# An antibody Fv against a Bacillales spore coat protein

The target is a spore coat protein from Bacillales, possibly a single domain of it: MNHNKDYDRDHDREDTLHTGGLQDVLKQAYEVEDELMRQYMITAERIHDNPELKDRLLNFAQGNAKRTRQLQDELKQL

The starting Fv, with heavy (H:) and light (L:) chains each numbered sequentially, is: VH: QVQLVQSGAEVKKPGASVKVSCKASGYNIRMSTINWVRQAPGQGLEWMGWINVLDGATNYAQKVQGRVTMTADTSTSTAYMDLRSLRSDDTAVYYCARGYYPNPYNPMDVWGQGTTVTVSS VL: DIVMTQTPLSLSVTPGQPASISCKSSQSLYDIVLGTLLYWYLQKPGQPPQLLIYKASNRYSGVPDRFSGSGSGTDFTLKISRVEAEDVGIYYCMQNRDVPITFGQGTKVEIK

Modelled complex:
Amino acid sequence: MNHNKDYDRDHDREDTLHTGGLQDVLKQAYEVEDELMRQYMITAERIHDNPELKDRLLNFAQGNAKRTRQLQDELKQL
Amino acid sequence: QVQLVQSGAEVKKPGASVKVSCKASGYNIRMSTINWVRQAPGQGLEWMGWINVLDGATNYAQKVQGRVTMTADTSTSTAYMDLRSLRSDDTAVYYCARGYYPNPYNPMDVWGQGTTVTVSS
Amino acid sequence: DIVMTQTPLSLSVTPGQPASISCKSSQSLYDIVLGTLLYWYLQKPGQPPQLLIYKASNRYSGVPDRFSGSGSGTDFTLKISRVEAEDVGIYYCMQNRDVPITFGQGTKVEIK
Repeated sequence: MNHNKDYDRDHDREDTLHTGGLQDVLKQAYEVEDELMRQYMITAERIHDNPELKDRLLNFAQGNAKRTRQLQDELKQL
Repeated sequence: QVQLVQSGAEVKKPGASVKVSCKASGYNIRMSTINWVRQAPGQGLEWMGWINVLDGATNYAQKVQGRVTMTADTSTSTAYMDLRSLRSDDTAVYYCARGYYPNPYNPMDVWGQGTTVTVSS
Repeated sequence: DIVMTQTPLSLSVTPGQPASISCKSSQSLYDIVLGTLLYWYLQKPGQPPQLLIYKASNRYSGVPDRFSGSGSGTDFTLKISRVEAEDVGIYYCMQNRDVPITFGQGTKVEIK
């Protein structure tokens, strides 16, 4: 029995995100997306003999880039 | 080595259109936002808009809204700026400039050599 | 639109002497995620603009250390500690905090 693992039941009222907490969540999401984008681009640039994988990684990076733009737009509105 | 190479100079009459090309080499153009910036003779720099090459999303400066179309062709690594209904005050050098990574907040770090467009009667 | 105001609009400098250019924005250029979105460009005669300083104070790759940027919020300064003949041209500040992206009017730097 580990009471420290039953957080959800005791914290329902504390789950509400106020503007400052929401900014922190979206900022963290932006940073994760930006780092993934960079890693996929770096990896894709080092692929020379597998054009399908290279293209797939670039598509992943583009998805990350699109989400960084969307997250930035949301952060500007808060 | 990252380069942007633009099409050659153009002379146009009022009411015509011009399409300037900007060919990227040394990187994947899909991973950039291409800005277009113009400079009238003896004047400063004026941003015209950008295209995100990923999804074709654009944002145009209000002064040229409705007269400009920005596109990109990833298969040829080339961005285009089409300016219609030309007026004499559109006479300028037109630059393409990239922001690396496809978001509009990266600095314009690599610029094309410029394309002179002259609009005269 | 964010208005960028440069002063002075023209500078005549003896070689080896310092130069200082001010740029003021009509709104804060601070972005909560990206920091201060203020940039300095040099346009040498007959050339496209080239990036000197990004995010107010960071020298771009290959830019000599005689160039430095400072400032925050709405007030920014570009300094050249010792002006050389190759520094001649027009200096622009730029913001990309908001669209439309806007430039200052430019500061022409000449050697006297």

All structures and effects on binding described here come from predictions of the complex, not from measurement.

## The heavy-chain loops and CDR-L1

The first candidate carries H:Y101G, which removes a CDR-H3 ring that lies against the target's M37 and R38 (target residues take no prefix). Computed binding is essentially unchanged, and the starting design remains the running best. The glycine makes no lasting contact with the target, which suggests that the tyrosine's packing adds little in this setting.

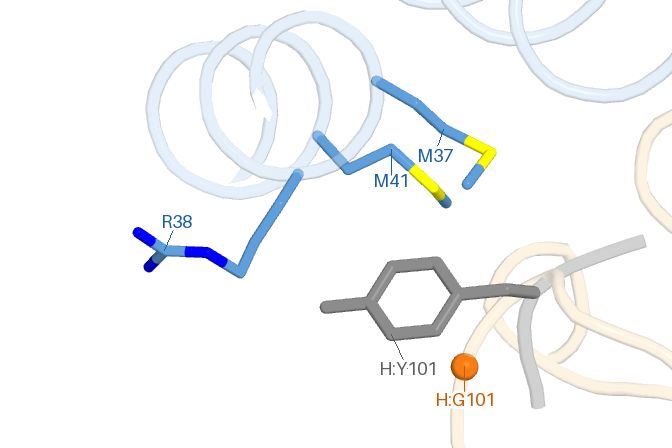
H:Y101G is shown near M37, R38 and M41, with the old side chain in gray, the new one in orange and target residues in blue. Here and below, any dashes link polar atoms that lie close in one sampled model; the text goes by what most predictions agree on, which may be fewer bonds.

The second candidate pairs H:L54Y with H:D55Y in CDR-H2, where the leucine rests on Q62 and the aspartate forms a salt bridge with R69. It comes out behind in the prediction. The Fv cannot be placed reliably on the target, so the new contacts are unknown. Losing the charge opposite R69 is a plausible cause, as is crowding by two adjacent rings.

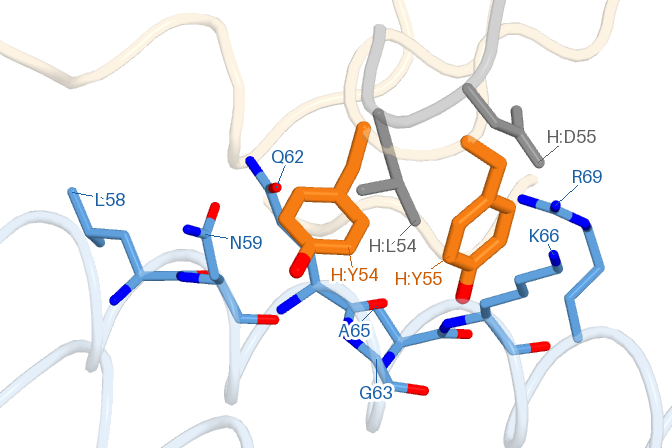
H:L54Y and H:D55Y are overlaid on the earlier design's pose, near target residues including Q62, K66 and R69.

In CDR-L1, L:V33Y replaces a small branched side chain nestled among K27, Y30 and L75. The substitution is predicted to diminish binding. No dependable binding mode emerges, perhaps because a broad, rigid ring fits poorly among these three residues.

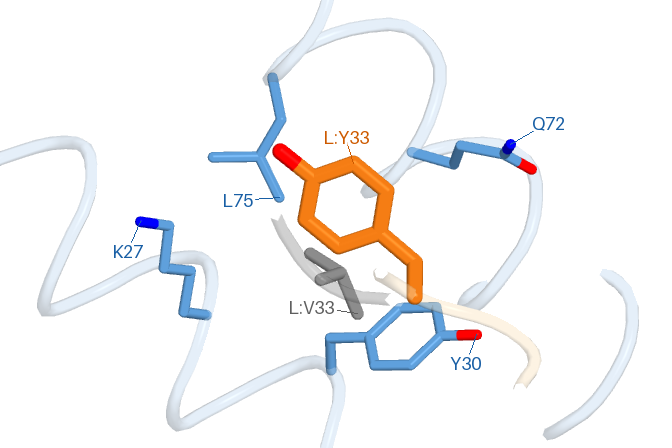
L:V33Y is shown with target residues K27, Y30, Q72 and L75.

## Around the target's K76 and M41

The next candidate combines H:Y101G with L:R97Y. The heavy-chain tyrosine covers M37 and R38, while the CDR-L3 arginine has a backbone hydrogen bond with K76 and holds its own positive charge close to that lysine. The predicted effect is neutral, and neither substitution is kept.

L:Y97 preserves the backbone bond and leans on K76, but the salt bridge from L:D98 to K76 disappears, and H:G101 again has no steady partner. Any relief from charge repulsion may be offset by the lost contacts.

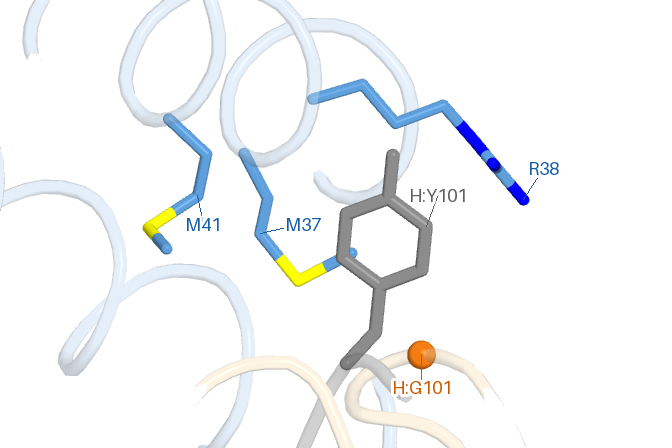
H:Y101G, one substitution of the pair, is shown with target residues M37, R38 and M41.

H:M31Y puts an aromatic ring in CDR-H1, where a flexible methionine touches the target's M41. Computed binding goes down. The modelled complex is too uncertain to assign contacts, but the ring may be too wide or stiff for the space that methionine occupies.

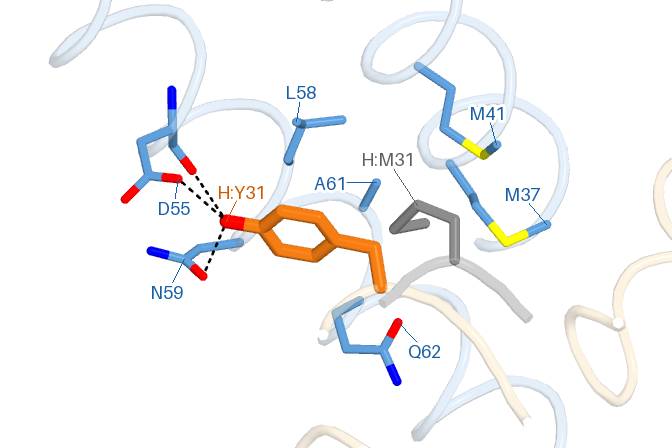
H:M31Y is shown among target residues including M37, M41, L58 and Q62.

H:M31L exchanges the same methionine, with its contact to M41, for a branched aliphatic residue. This candidate comes out level with the running best in the prediction and is not carried forward. Leucine also sits against M41, so the contact appears to accept either of these similarly sized nonpolar side chains.

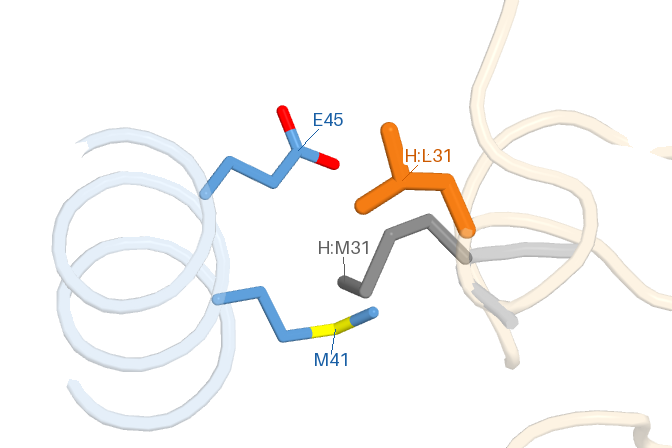
H:M31L is shown near target residues M41 and E45, with the old binder overlaid on the new pose.

Another candidate joins H:Y101P to L:V33Y, replacing both the ring over M37 and R38 and the valine among K27, Y30 and L75. It is expected to be a weaker binder. Its position on the target is unresolved, as with L:V33Y alone. That substitution could account for the result, so little can be inferred about the proline.

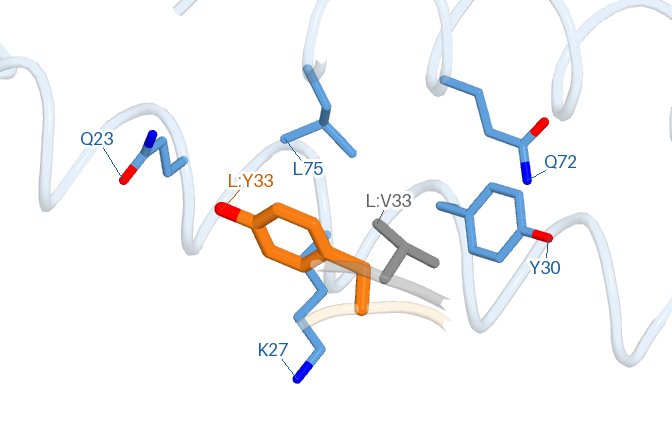
L:V33Y is shown with target residues Q23, K27, Y30, Q72 and L75.

H:Y100N and L:R97L come next. The CDR-H3 tyrosine has no persistent contact with the target, and the arginine has its backbone bond with K76. Computed binding holds steady, leaving the starting design as the running best.

H:N100 likewise finds no partner, while L:L97 keeps the backbone bond without the positive charge. Elsewhere, H:Y101 loses its packing against R38 and L:D31 its hydrogen bond to Q72. The backbone bond survives with arginine, tyrosine or leucine, which may explain the apparent tolerance of this position.

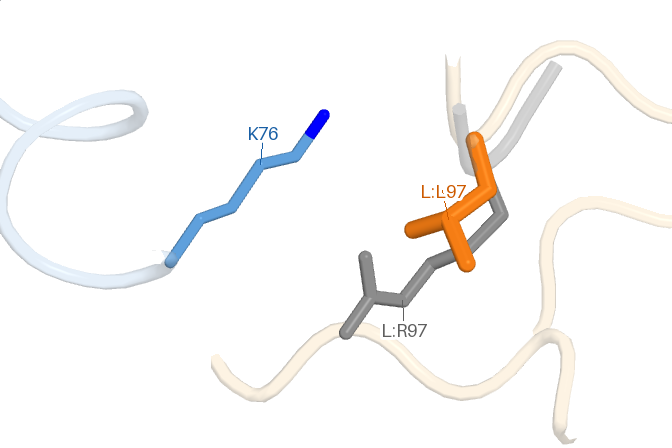
L:R97L is shown beside the target's K76.

## Around the target's Y30 and E45

The ninth candidate introduces two histidines, H:N103H and L:L34H. Both old residues face Y30, which the CDR-H3 asparagine only grazes and the CDR-L1 leucine lies against. The pair is predicted to boost binding greatly, and this candidate becomes the running best.

L:H34 retains the packing and adds a hydrogen bond to Y30, whereas H:H103 still makes only glancing contact. H:L54 also gains a contact with M37. Histidine plausibly suits a tyrosine partner because it offers both a flat face and ring nitrogens for hydrogen bonding, although this candidate alone cannot divide the credit between the substitutions.

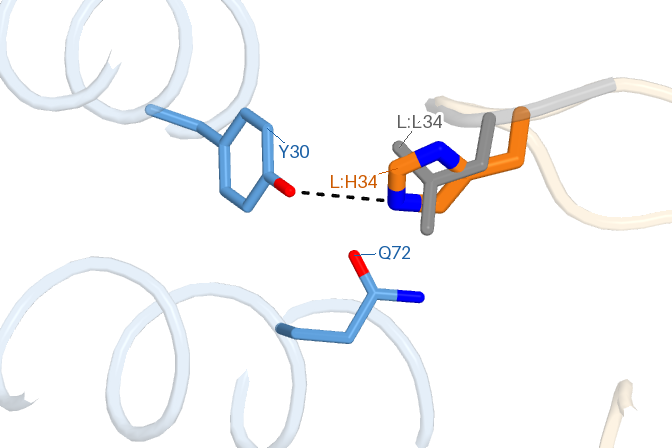
L:L34H is shown with target residues Y30 and Q72.

On this background, H:M31R replaces the methionine touching M41 with a long, positively charged side chain. The predicted effect is positive, and the arginine joins the running best. It forms a salt bridge with E45, while H:P102 picks up a contact with M41.

A slender, flexible chain with a charged tip probably reaches a partner that methionine and leucine cannot use. This reading also fits the result for tyrosine, which adds rigid bulk without a complementary charge.

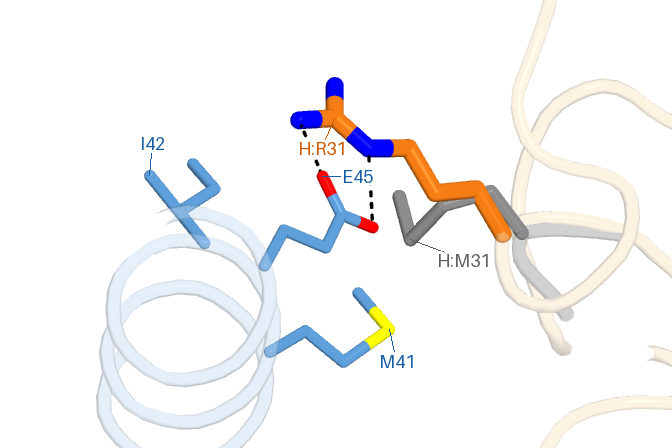
H:M31R is shown with target residues M41, I42 and E45.

L:H34L restores leucine in place of the histidine that both contacts Y30 and hydrogen-bonds to it. Computed binding goes down sharply, so the histidine stays. Leucine merely brushes Y30 and Q72, and H:Y101 loses the packing and backbone hydrogen bond that it has with the target's D34 in the running best.

Because H:H103 is still present, this candidate isolates L:H34 as a major contributor. The losses in CDR-H3 suggest that its hold on Y30 also helps to seat the heavy chain.

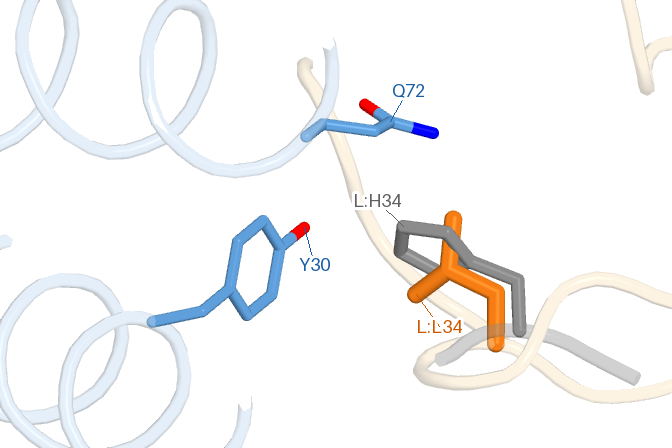
L:H34L is shown with target residues Y30 and Q72.

## CDR-H2 and the light-chain loops

H:D55N and L:R97K are both conservative in shape. The aspartate touches Q62 and pairs with R69, and the arginine makes its backbone bond with K76. The candidate comes out far behind in the prediction and is set aside.

No trustworthy arrangement of the complex is available to explain this. Lysine keeps the charge at a position that has tolerated larger changes, so the likelier cause is the loss of the negative charge facing R69. The earlier candidate containing H:D55Y points the same way, though neither changes the aspartate alone.

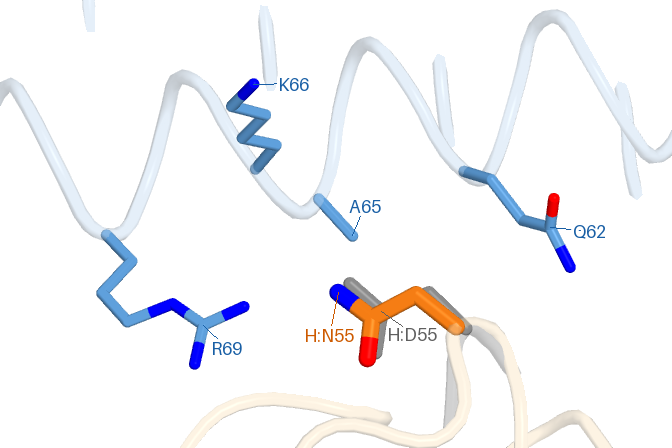
H:D55N is shown with target residues Q62, A65, K66 and R69.

The following candidate carries H:N52I and L:V33M. In the running best, the CDR-H2 asparagine skims A65 and R69, and the valine rests only on Y30. This design is expected to be a stronger binder, and both substitutions are carried forward.

H:I52 settles against R69, and L:M33 reaches K27, Y30, E31 and L75. H:R31 gains packing with M41 and L:I32 with K27, although H:Y101 gives up its hydrogen bond to the backbone of D34. Isoleucine may suit the hydrocarbon stem of R69, and methionine can probably bend into a space that does not admit tyrosine. Either or both could supply the gain.

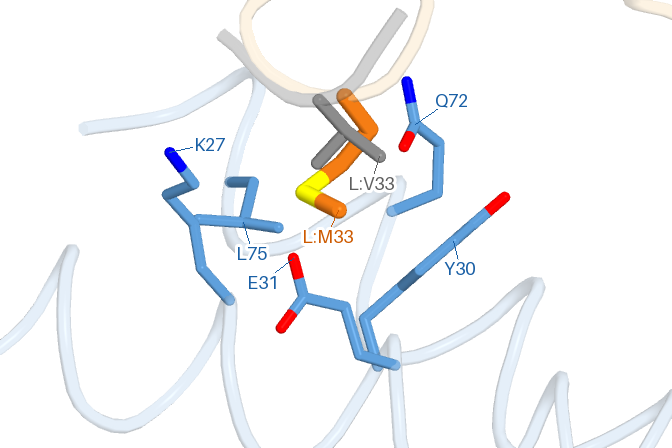
L:V33M is shown with target residues K27, Y30, E31, Q72 and L75.

## CDR-H3 and the light-chain contacts

H:Y101D is next combined with L:H34L. The tyrosine now lies across D34, M37 and R38, with hydrogen bonds to D34 and R38, while the histidine engages Y30. The predicted effect is strongly negative.

H:D101 forms a salt bridge with R38 but lacks the ring's packing, and L:L34 again scarcely meets Y30 and Q72. H:H103 gains a hydrogen bond to D34 and contact with M37, H:N28 comes against E45, and H:Y105 loses a hydrogen bond to K76. The new contacts apparently fail to compensate. Since L:H34L alone carries a large predicted penalty, the aspartate's own effect remains unclear.

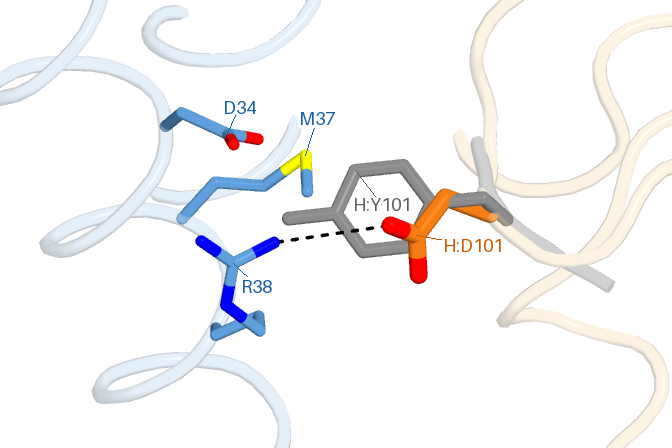
H:Y101D is shown with target residues D34, M37 and R38.

L:M33L and L:D98E each preserve the character of a side chain while altering its reach. The methionine spans K27, Y30, E31 and L75, and the aspartate forms a salt bridge with K76. Together the substitutions are predicted to diminish binding, and neither is retained.

Leucine trades the contact with E31 for one with Q72, and glutamate hardly touches K76. Meanwhile L:H34 gains a hydrogen bond to Q72, and H:N28 gains packing with E45. The lost salt bridge is a reasonable explanation, since one extra methylene can misplace a charge, but the altered nonpolar fit may also matter.

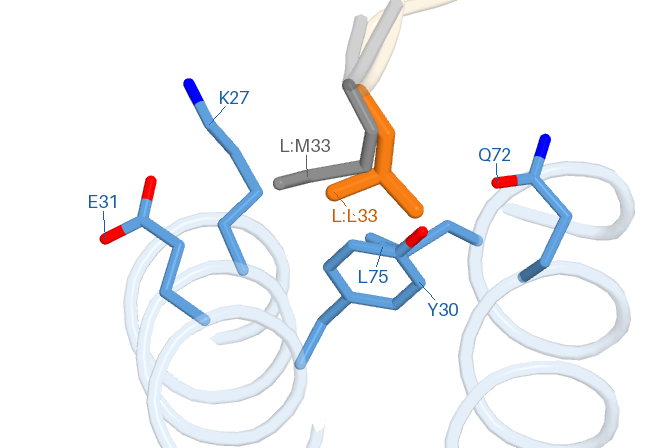
L:M33L is shown with target residues K27, Y30, E31, Q72 and L75.

H:Y105D and L:R97N make the binder more negative around K76. The tyrosine lies against Q72 and K76 and hydrogen-bonds to the lysine, while the arginine has its backbone bond there and a like charge nearby. Computed binding goes down, and the running best stands.

H:D105 makes only a hydrogen bond to Q72, and L:N97 keeps the backbone bond while adding another hydrogen bond to K76. That lysine switches its salt bridge from L:D98 to L:D31, and H:Y101 loses its hydrogen bond to R38. A better match of charge may be worth less here than the tyrosine's packing and the existing network, though the two substitutions cannot be separated.

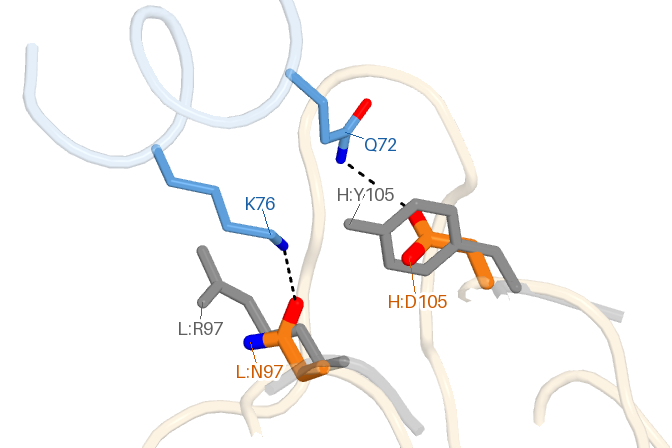
H:Y105D and L:R97N are shown with target residues Q72 and K76.

## The interface as a whole

The best design overall is the thirteenth candidate: VH: QVQLVQSGAEVKKPGASVKVSCKASGYNIRRSTINWVRQAPGQGLEWMGWIIVLDGATNYAQKVQGRVTMTADTSTSTAYMDLRSLRSDDTAVYYCARGYYPHPYNPMDVWGQGTTVTVSS VL: DIVMTQTPLSLSVTPGQPASISCKSSQSLYDIMHGTLLYWYLQKPGQPPQLLIYKASNRYSGVPDRFSGSGSGTDFTLKISRVEAEDVGIYYCMQNRDVPITFGQGTKVEIK

It differs from the start by H:M31R, H:N52I, H:N103H, L:V33M and L:L34H. It is expected to be a much stronger binder, and its interface with the target's helices is modelled with confidence.

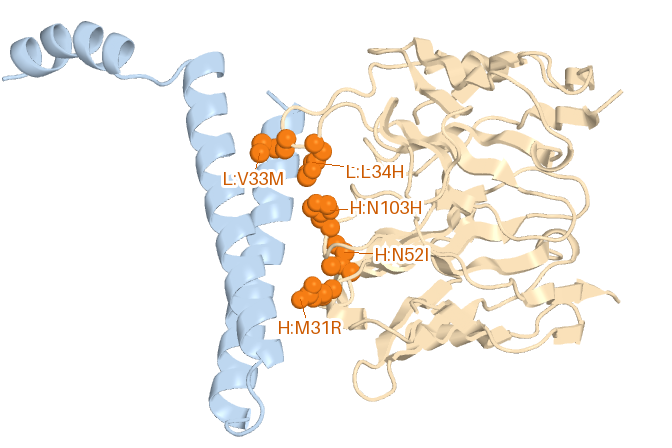
The whole final complex is shown with the target in pale blue, the binder in pale orange and the side chains that differ from the start as orange spheres.

The predictions favor side chains that combine packing with a well-placed polar group. The clearest cases, each isolated by a single substitution, are L:H34, whose ring contacts and hydrogen-bonds to Y30, and H:R31, which lies along M41 and pairs with E45. Paired substitutions give less direct support to the short acids H:D55 opposite R69 and L:D98 opposite K76, to nonpolar H:I52 against R69, to flexible L:M33 among K27, Y30, E31 and L75, and to aromatic H:Y105 over Q72 and K76.

The side chain of L:R97 seems less important than its backbone bond. H:Y101 is well connected in the final model, though dispensable in the starting one, and the contribution of H:H103 is unresolved.

The predictions disfavor tyrosine in place of H:R31 or L:M33, and above all leucine in place of L:H34. They also argue against changes that neutralize H:D55, and against assuming that a similar side chain or a complementary charge will preserve the fit.